# Mutations in a nanobody against 7,8-dihydroneopterin aldolase

Target, 7,8-dihydroneopterin aldolase: MDTMTLNGMKFYGYHGVFAEENKLGQQFWVDLVLRMDLEKAAQSDDLNESINYAELHALTKKIVEGPPCKLIEALAGRIASSLLQTYTGIHELTVRVTKPNPPFDIHFDGVVVELRRKRDEHGQIVPV

Starting nanobody, numbered sequentially along the chain: QVQLQESGGGLVQAGGSLRLSCTTSGFDFDPLSMSWFRQAPGEEREFVGRIFRKGNDTRYADSVKGRFTISRDNAKNTFYLQMNSLKTEDTAVYYCAANDIPSGGDYWGQGTQVTVSS

A model of the two together, with the target as the first chain:
């Protein structure tokens, strides 16, 4: 299935289980892989047959900069659910959320959560 | 704070039509998808149909396909369920529901009674 990918979107947010994270904030990275049929857009050169990736970025930004989550799993879930409930042309969505510099004395290159979601027959958002 | 209020229920003869309304307040009207459910006495709540956040894409339960239509009016913050060719088995309390994904909550209206007489 054809794909559209948004790589390396960077936002500042306040997600986390510690009060310091909620008060001071930190950077979060988001990657999206949209599985969708791009044939009509490829033939027509018509944006209405595709998804405007500036809109995808704006909606993702609204969620990441909106009410904080405790867990980046929940943040990834909110992004996946919002996009799948907005754009019915997305058959399957992969969301990666990265917390590159968590405020711990832990020597690694951050934490990544990756979720894969689709809609069921009633339009409910479910795991792949 | 999100609130939903159904209206338009009532008594109607089989074969007739009725339009239900779900008026929303307390959230951005370009919110997540909206759904209609119904519950007959002694039965579990059953999915009726859903309209997605953008555009007019809809999904319906098999029992109502071709007879029921969901629509929205953004200027009035209102969602509709147009019910045509009503049958006695459509008798139920009808609920509108919204899932507010940013908060993670489901929001329900109070319900409106639809009674279809033969």
């Amino acid at each position: 299935m054809d794909t559209m990918t948004l790589n390396g979107m960077k936002f500042y947010g306040y997600h986390g289980v510690f009060a310091e994270e909620n008060k001071l904030g930190q950077q979060f990275w988001v990657d999206l892989v949209l599985r969708m049929d791009l044939e009509k857009a490829a033939q027509s050169d018509d944006l209405n047959e595709s998804i405007n990736y500036a809109e995808l970025h704006a909606l993702t930004k609204k969620i990441v900069e909106g009410p904080p989550c405790k867990l980046i799993e929940a943040l990834a879930g909110r992004i996946a659910s919002s996009l799948l409930q907005t754009y019915t042309g997305i058959h399957e969505l992969t969301v990666r959320v990265t917390k590159p510099n968590p405020p711990f004395d832990i020597h690694f290159d951050g934490v990544v959560v990756e979720l894969r979601r689709k809609r069921d027959e009633h339009g409910q958002i479910v795991p792949v | 704070q999100v609130q939903l209020q159904e209206s338009g229920g009532g008594l109607v003869q089989a074969g007739g039509s009725l339009r239900l309304s779900c008026t929303t307040s307390g959230f951005d009207f370009d919110p997540l998808s909206m759904s209609w459910f119904r519950q007959a006495p002694g039965e579990e709540r059953e999915f009726v149909g859903r309209i997605f956040r953008k555009g007019n894409d809809t999904r319906y339960a098999d029992s109502v396909k071709g007879r029921f239509t969901i629509s929205r009016d953004n200027a009035k913050n209102t969602f509709y369920l147009q019910m045509n060719s009503l049958k006695t088995e459509d008798t139920a309390v009808y609920y509108c529901a919204a899932n507010d994904i940013p908060s993670g909550g489901d929001y329900w209206g109070q319900g409106t009674q639809v009674t279809v007489s033969s």

All structures and outcomes here are predictions, not measurements, and real binding may differ.

## R50Q/P102F/G104V

What does R50Q/P102F/G104V in the binder do to complex formation?

Complex formation is predicted to be favoured, and this variant becomes the running best. R50 lies against target G123, whereas Q50 hydrogen-bonds to target Q85, replacing a bond from binder S33. In CDR3, F102 keeps the backbone hydrogen bond to target R78 and adds packing against K62 and P67. V104 reaches target G77 and R78, where glycine makes no lasting contact. The added nonpolar surface plausibly helps, but no single mutation can take the credit.

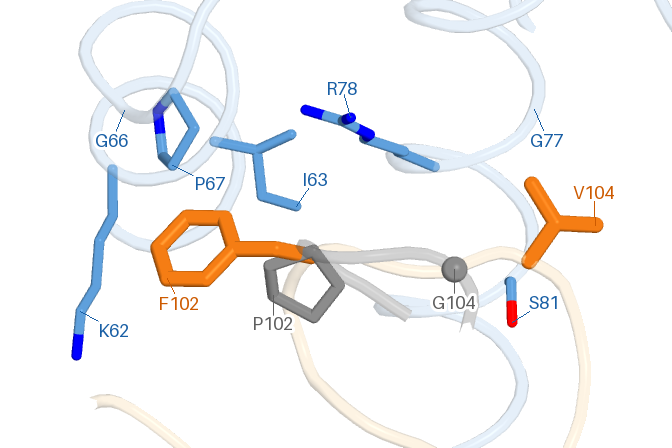
P102F and G104V near target K62, P67, G77 and R78, with old side chains gray, new ones orange and target residues blue. Throughout, dashed lines are the polar contacts of just the one model drawn; the text counts only contacts that most of the models share.

## F52A/N99H/F102M

Does F52A/N99H/F102M strengthen the binder's hold on the target?

No, predicted binding is far weaker than for the running best. Beforehand, F52 rests on target Q85, T88 and R119, N99 grazes S81 and Q85, and F102 covers K62 and P67. The variant cannot be placed reliably on the target. Losing two aromatic rings is a likely cause, although the three effects cannot be separated.

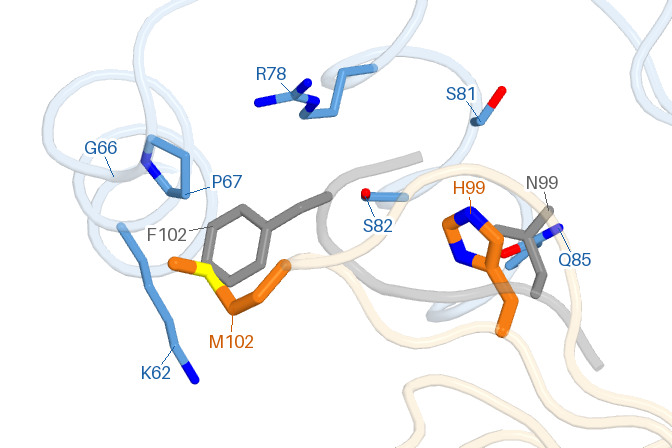
F102M and N99H near target K62, P67, S81 and Q85.

## L32R

Would L32R hurt how the binder sticks to the target?

Yes, it is predicted to hurt. In CDR1, leucine touches target S82 and Q85, while arginine shifts to Q85 and T86 and hydrogen-bonds to the latter. Binder S33 regains its bond to target Q85, but binder K54 and I101 lose backbone bonds to target T86 and S82. The new bonds apparently do not repay those losses.

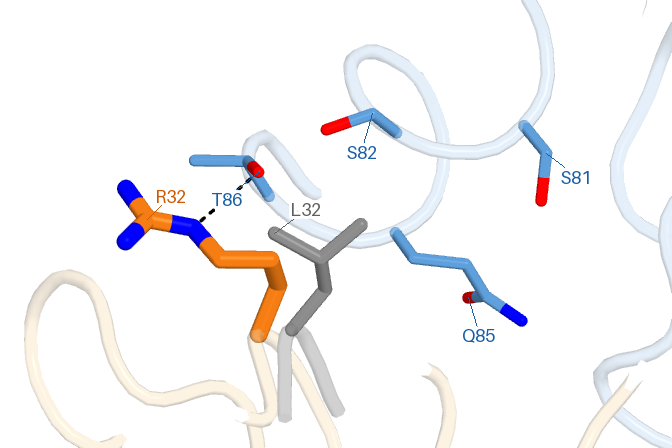
L32R beside target S82, Q85 and T86.

## S33H

Is S33H beneficial, detrimental or neutral?

It is predicted to be strongly detrimental. Both serine and histidine sit against target Q85, and binder R59 even gains a hydrogen bond to the backbone of target E121. These contacts do not explain the drop, though the ring may be too bulky here.

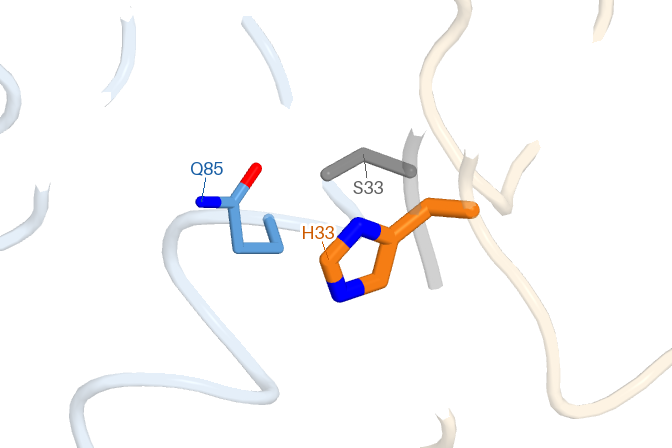
S33H beside target Q85.

## S33K

Could S33K boost affinity for the target?

No, it is expected to reduce binding. Lysine keeps the contact with target Q85 and adds a hydrogen bond, but binder Q50 loses its own bond to that residue. The backbone bonds from binder K54 and I101 also go. Together with S33H, this suggests that position 33 needs a small side chain.

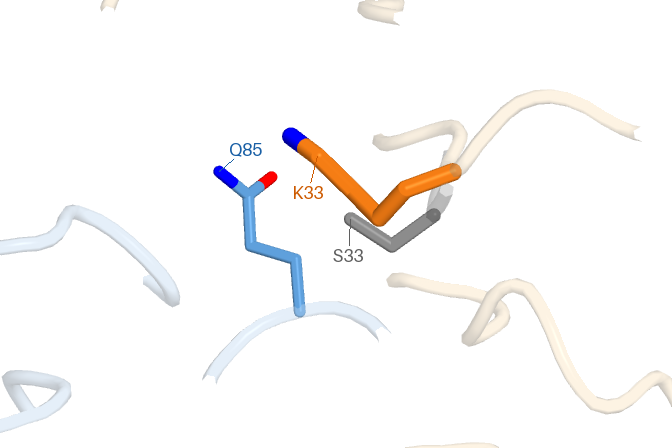
S33K beside target Q85.

## P31D

How does P31D affect complex formation?

The complex is predicted to be favoured, and the mutation joins the running best. Proline has no stable contact with the target, whereas aspartate forms a salt bridge with target K62. CDR1 thus supplies a negative charge to a helical lysine that CDR3 already packs against, which probably explains the gain.

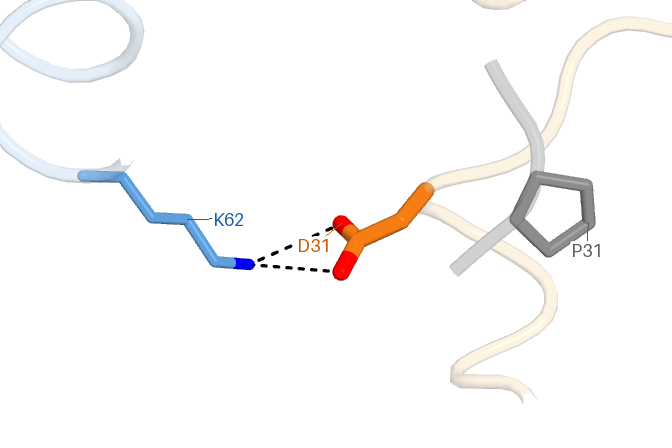
P31D near target K62, with the old binder laid onto the new pose.

## R53T

Does R53T tighten the binder's grip?

No, modelled binding gets weaker. In CDR2, threonine preserves the backbone-to-backbone bond with target Q85 and still touches T86. It lacks arginine's hydrogen bonds to target T86 and the S82 backbone, and an extra bond to the Q85 backbone seems not to compensate.

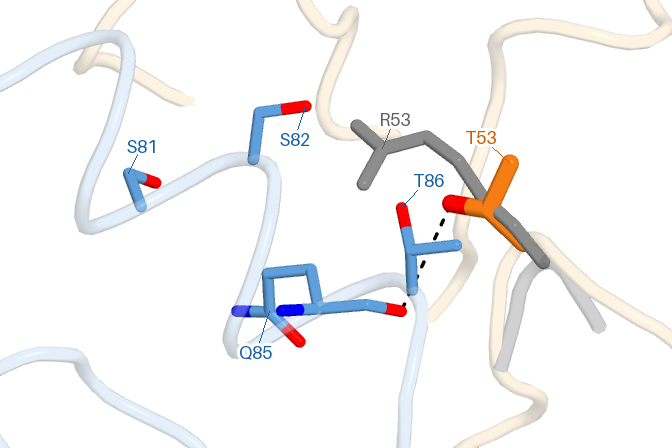
R53T beside target S82, Q85 and T86.

## F52T/N99H/V104L

Would F52T/N99H/V104L impair binding?

Yes, the predicted harm is large. F52 spans target Q85, T86, Y87, T88 and R119, while threonine touches only T86, and the neighbouring binder R53 loses its hydrogen bonds. H99 and L104 add contacts with target S81 and A74, respectively. The missing ring is therefore the main suspect, although this step does not isolate it.

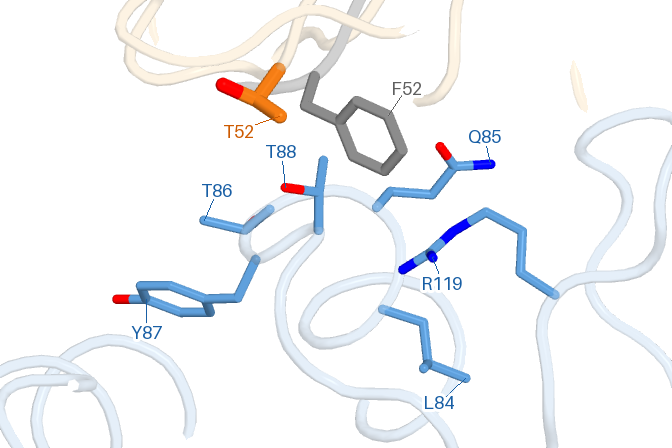
F52T near target Q85, T86, Y87, T88 and R119.

## R53W

Which describes R53W: beneficial, detrimental or neutral?

Detrimental, by a wide predicted margin. Arginine hydrogen-bonds to target S82, Q85 and T86, but with tryptophan no dependable binding arrangement emerges. A broad, rigid ring may not fit where the flexible arginine lies against the end of the helix.

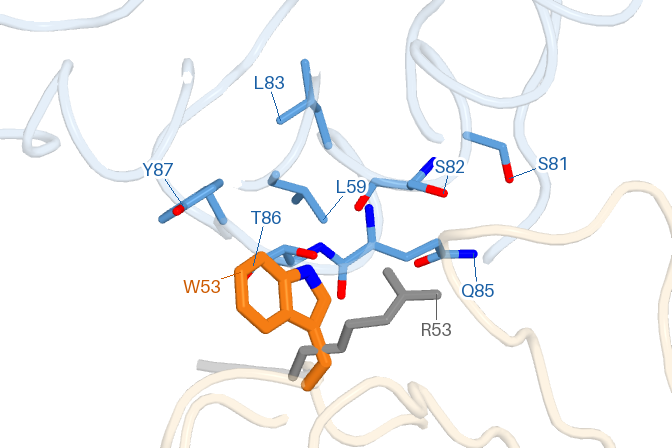
R53W laid onto the earlier design's pose, near target S82, Q85 and T86.

## F52L/F102I/V104L

Could F52L/F102I/V104L raise affinity?

No, computed binding falls sharply. In the running best, F52 covers target Q85 through T88, F102 meets K62, I63 and P67, and V104 meets G77 and R78. The variant's position is too uncertain to assign contacts. All three replacements are hydrophobic, which suggests that shape also matters at one or more of these sites.

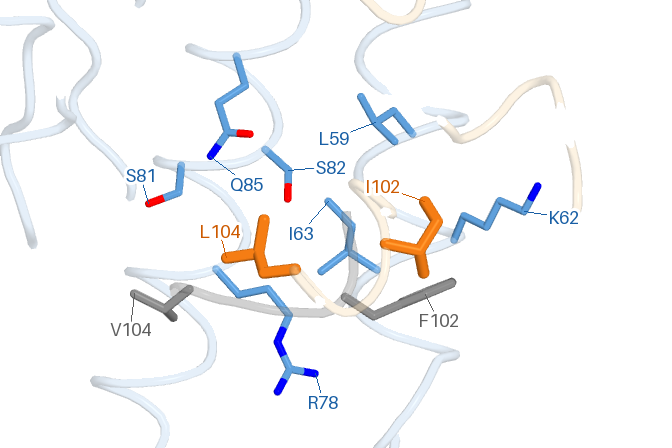
F102I and V104L near target K62, I63 and R78.

## N99L

What is the effect of N99L on complex formation?

Formation is predicted to be favoured, and L99 is carried forward in the running best. Asparagine rests only on target Q85, while leucine covers both S81 and Q85, one helical turn apart. Better nonpolar packing along the helix plausibly outweighs the loss of binder R53's bond to the target S82 backbone.

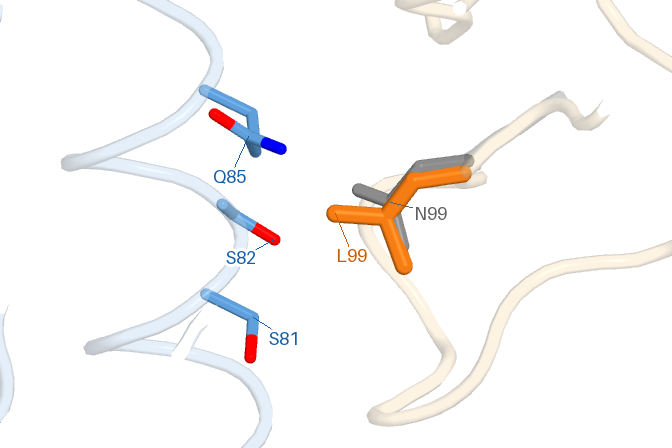
N99L beside target S81, S82 and Q85.

## D31P

Does D31P strengthen the hold on the target?

No, predicted binding becomes much weaker. Restoring proline removes the salt bridge with target K62. Binder R53 also loses its backbone bond to target Q85 and its packing on T86, so the aspartate may help seat the binder beyond its own contact.

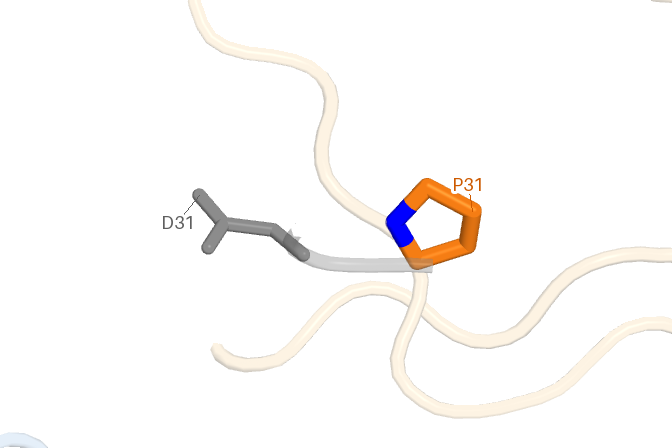
D31P, with the old binder laid onto the new pose and no target residue close enough to draw.

## R53Q/D57T/F102Q

Would R53Q/D57T/F102Q make the binder stick less well?

Yes, it is expected to hurt badly. Beforehand, R53 contacts target L59, Q85 and T86, D57 touches T88, and F102 lies across K62, I63, G66 and P67. Afterwards, the binder has no trustworthy placement. Shortening the arginine and exchanging the ring for a polar amide could both contribute.

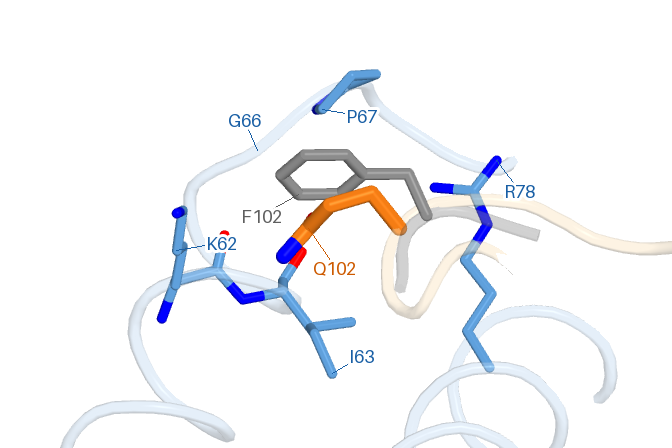
F102Q laid onto the earlier design's pose, near target K62, I63, G66 and P67.

## R53L

Should R53L be called beneficial, detrimental or neutral?

It is predicted to be detrimental. Leucine retains the backbone bond to target Q85 and the packing on T86, but gives up the hydrogen bond to T86 and the contact with target L59. As threonine and tryptophan also fall short, the site seems to favour arginine's combination of reach, flexibility and hydrogen bonding.

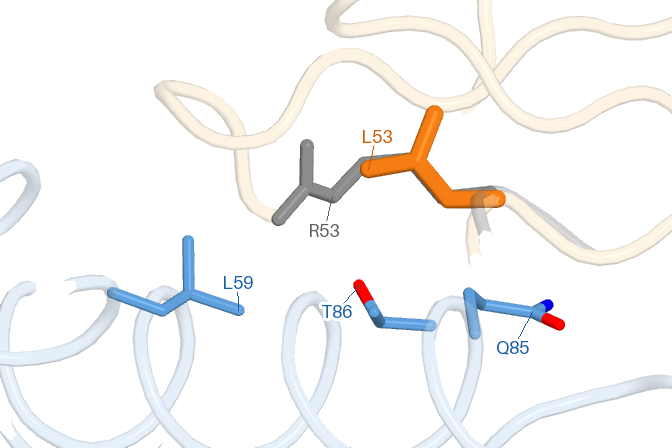
R53L beside target L59, Q85 and T86.

## I101V

Could I101V improve affinity?

No, it is expected to lower it. Isoleucine nestles among target L59, K62, I63 and S82, with a backbone hydrogen bond to S82. Valine, one carbon smaller, keeps only the packing on L59 and S82, and probably underfills this patch.

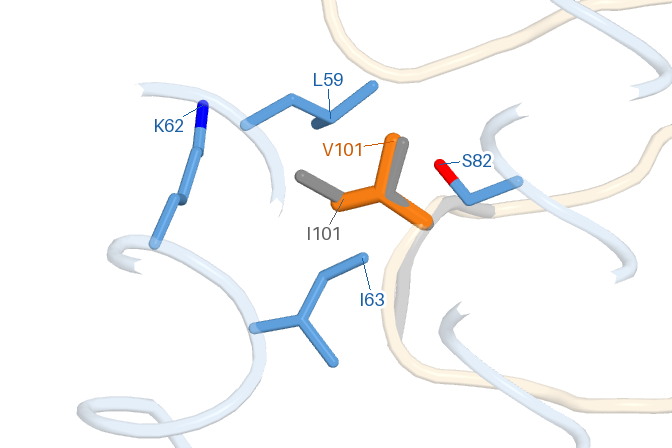
I101V among target L59, K62, I63 and S82.

## D57T

What happens to complex formation with D57T?

It is predicted to be essentially unaffected, so the running best keeps D57. Aspartate and threonine both lean on target T88, suggesting that this contact does not need a negative charge.

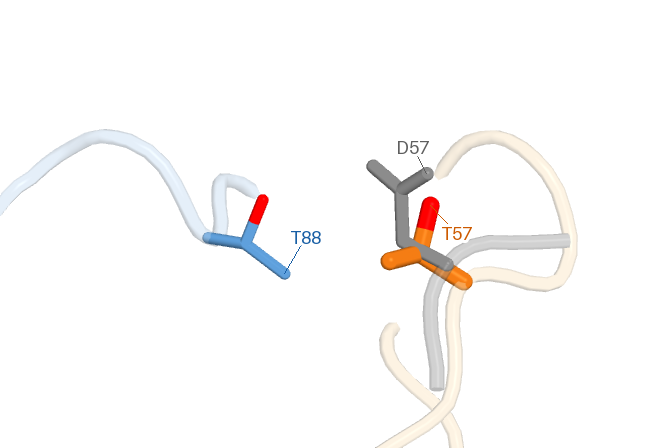
D57T beside target T88.

## I101E

Does I101E give the binder a firmer hold?

No, modelled binding is far weaker. Glutamate forms a salt bridge with target K62 but loses isoleucine's contacts with L59, I63 and S82. Binder L99 also comes away from target S81 and Q85, and binder F102 from target I63. A charge in this largely nonpolar patch probably costs more than the bridge returns.

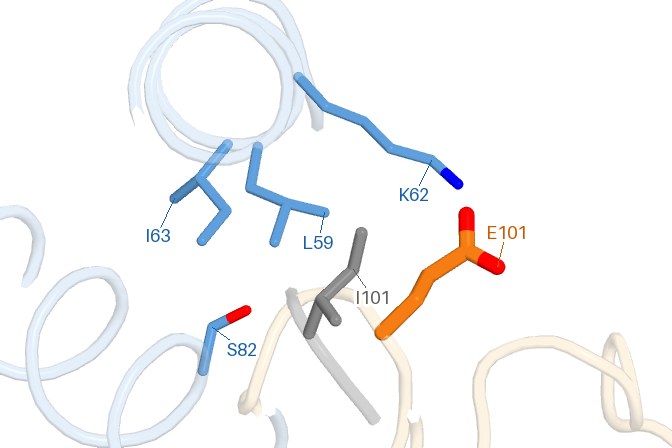
I101E among target L59, K62, I63 and S82.

## What this target wants from a binder

The best design overall carries P31D/R50Q/N99L/P102F/G104V and is predicted to bind far better than the start.

Its sequence: QVQLQESGGGLVQAGGSLRLSCTTSGFDFDDLSMSWFRQAPGEEREFVGQIFRKGNDTRYADSVKGRFTISRDNAKNTFYLQMNSLKTEDTAVYYCAALDIFSVGDYWGQGTQVTVSS

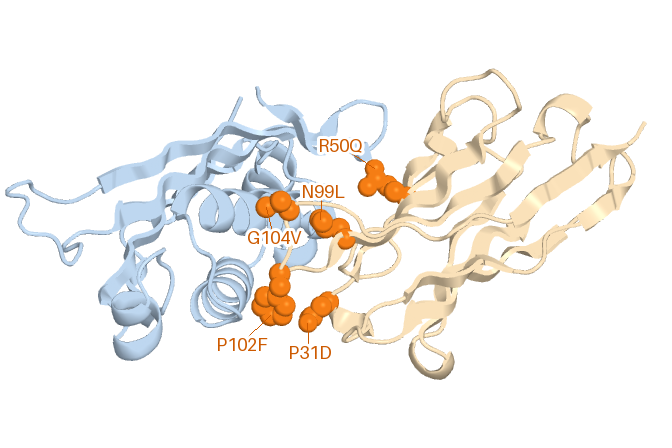
The whole final complex, with the target pale blue, the binder pale orange and side chains that differ from the start as orange spheres.

The predictions favour a hydrophobic CDR3 laid over the target's helices: L99 on target S81 and Q85, I101 among L59, K62, I63 and S82, F102 reaching from K62 to P67, and V104 on G77 and R78. Single mutations support L99 and I101, while F102 and V104 are tested only in combinations.

Around target Q85 to T88, they favour a small serine at binder position 33 and a long, hydrogen-bonding arginine at 53. An aromatic ring at 52 and a glutamine at 50 also appear to suit this stretch, again judging from combined mutations. Binder position 57 accepts either aspartate or threonine.

A negative charge is favoured at binder position 31 and disfavoured at 101, although both pair with target K62. The predictions argue against bulk at 33, arginine at 32, replacing R53, shrinking I101 and, less certainly, removing the rings at 52 and 102. New polar contacts tend not to pay when they displace existing packing or backbone hydrogen bonds.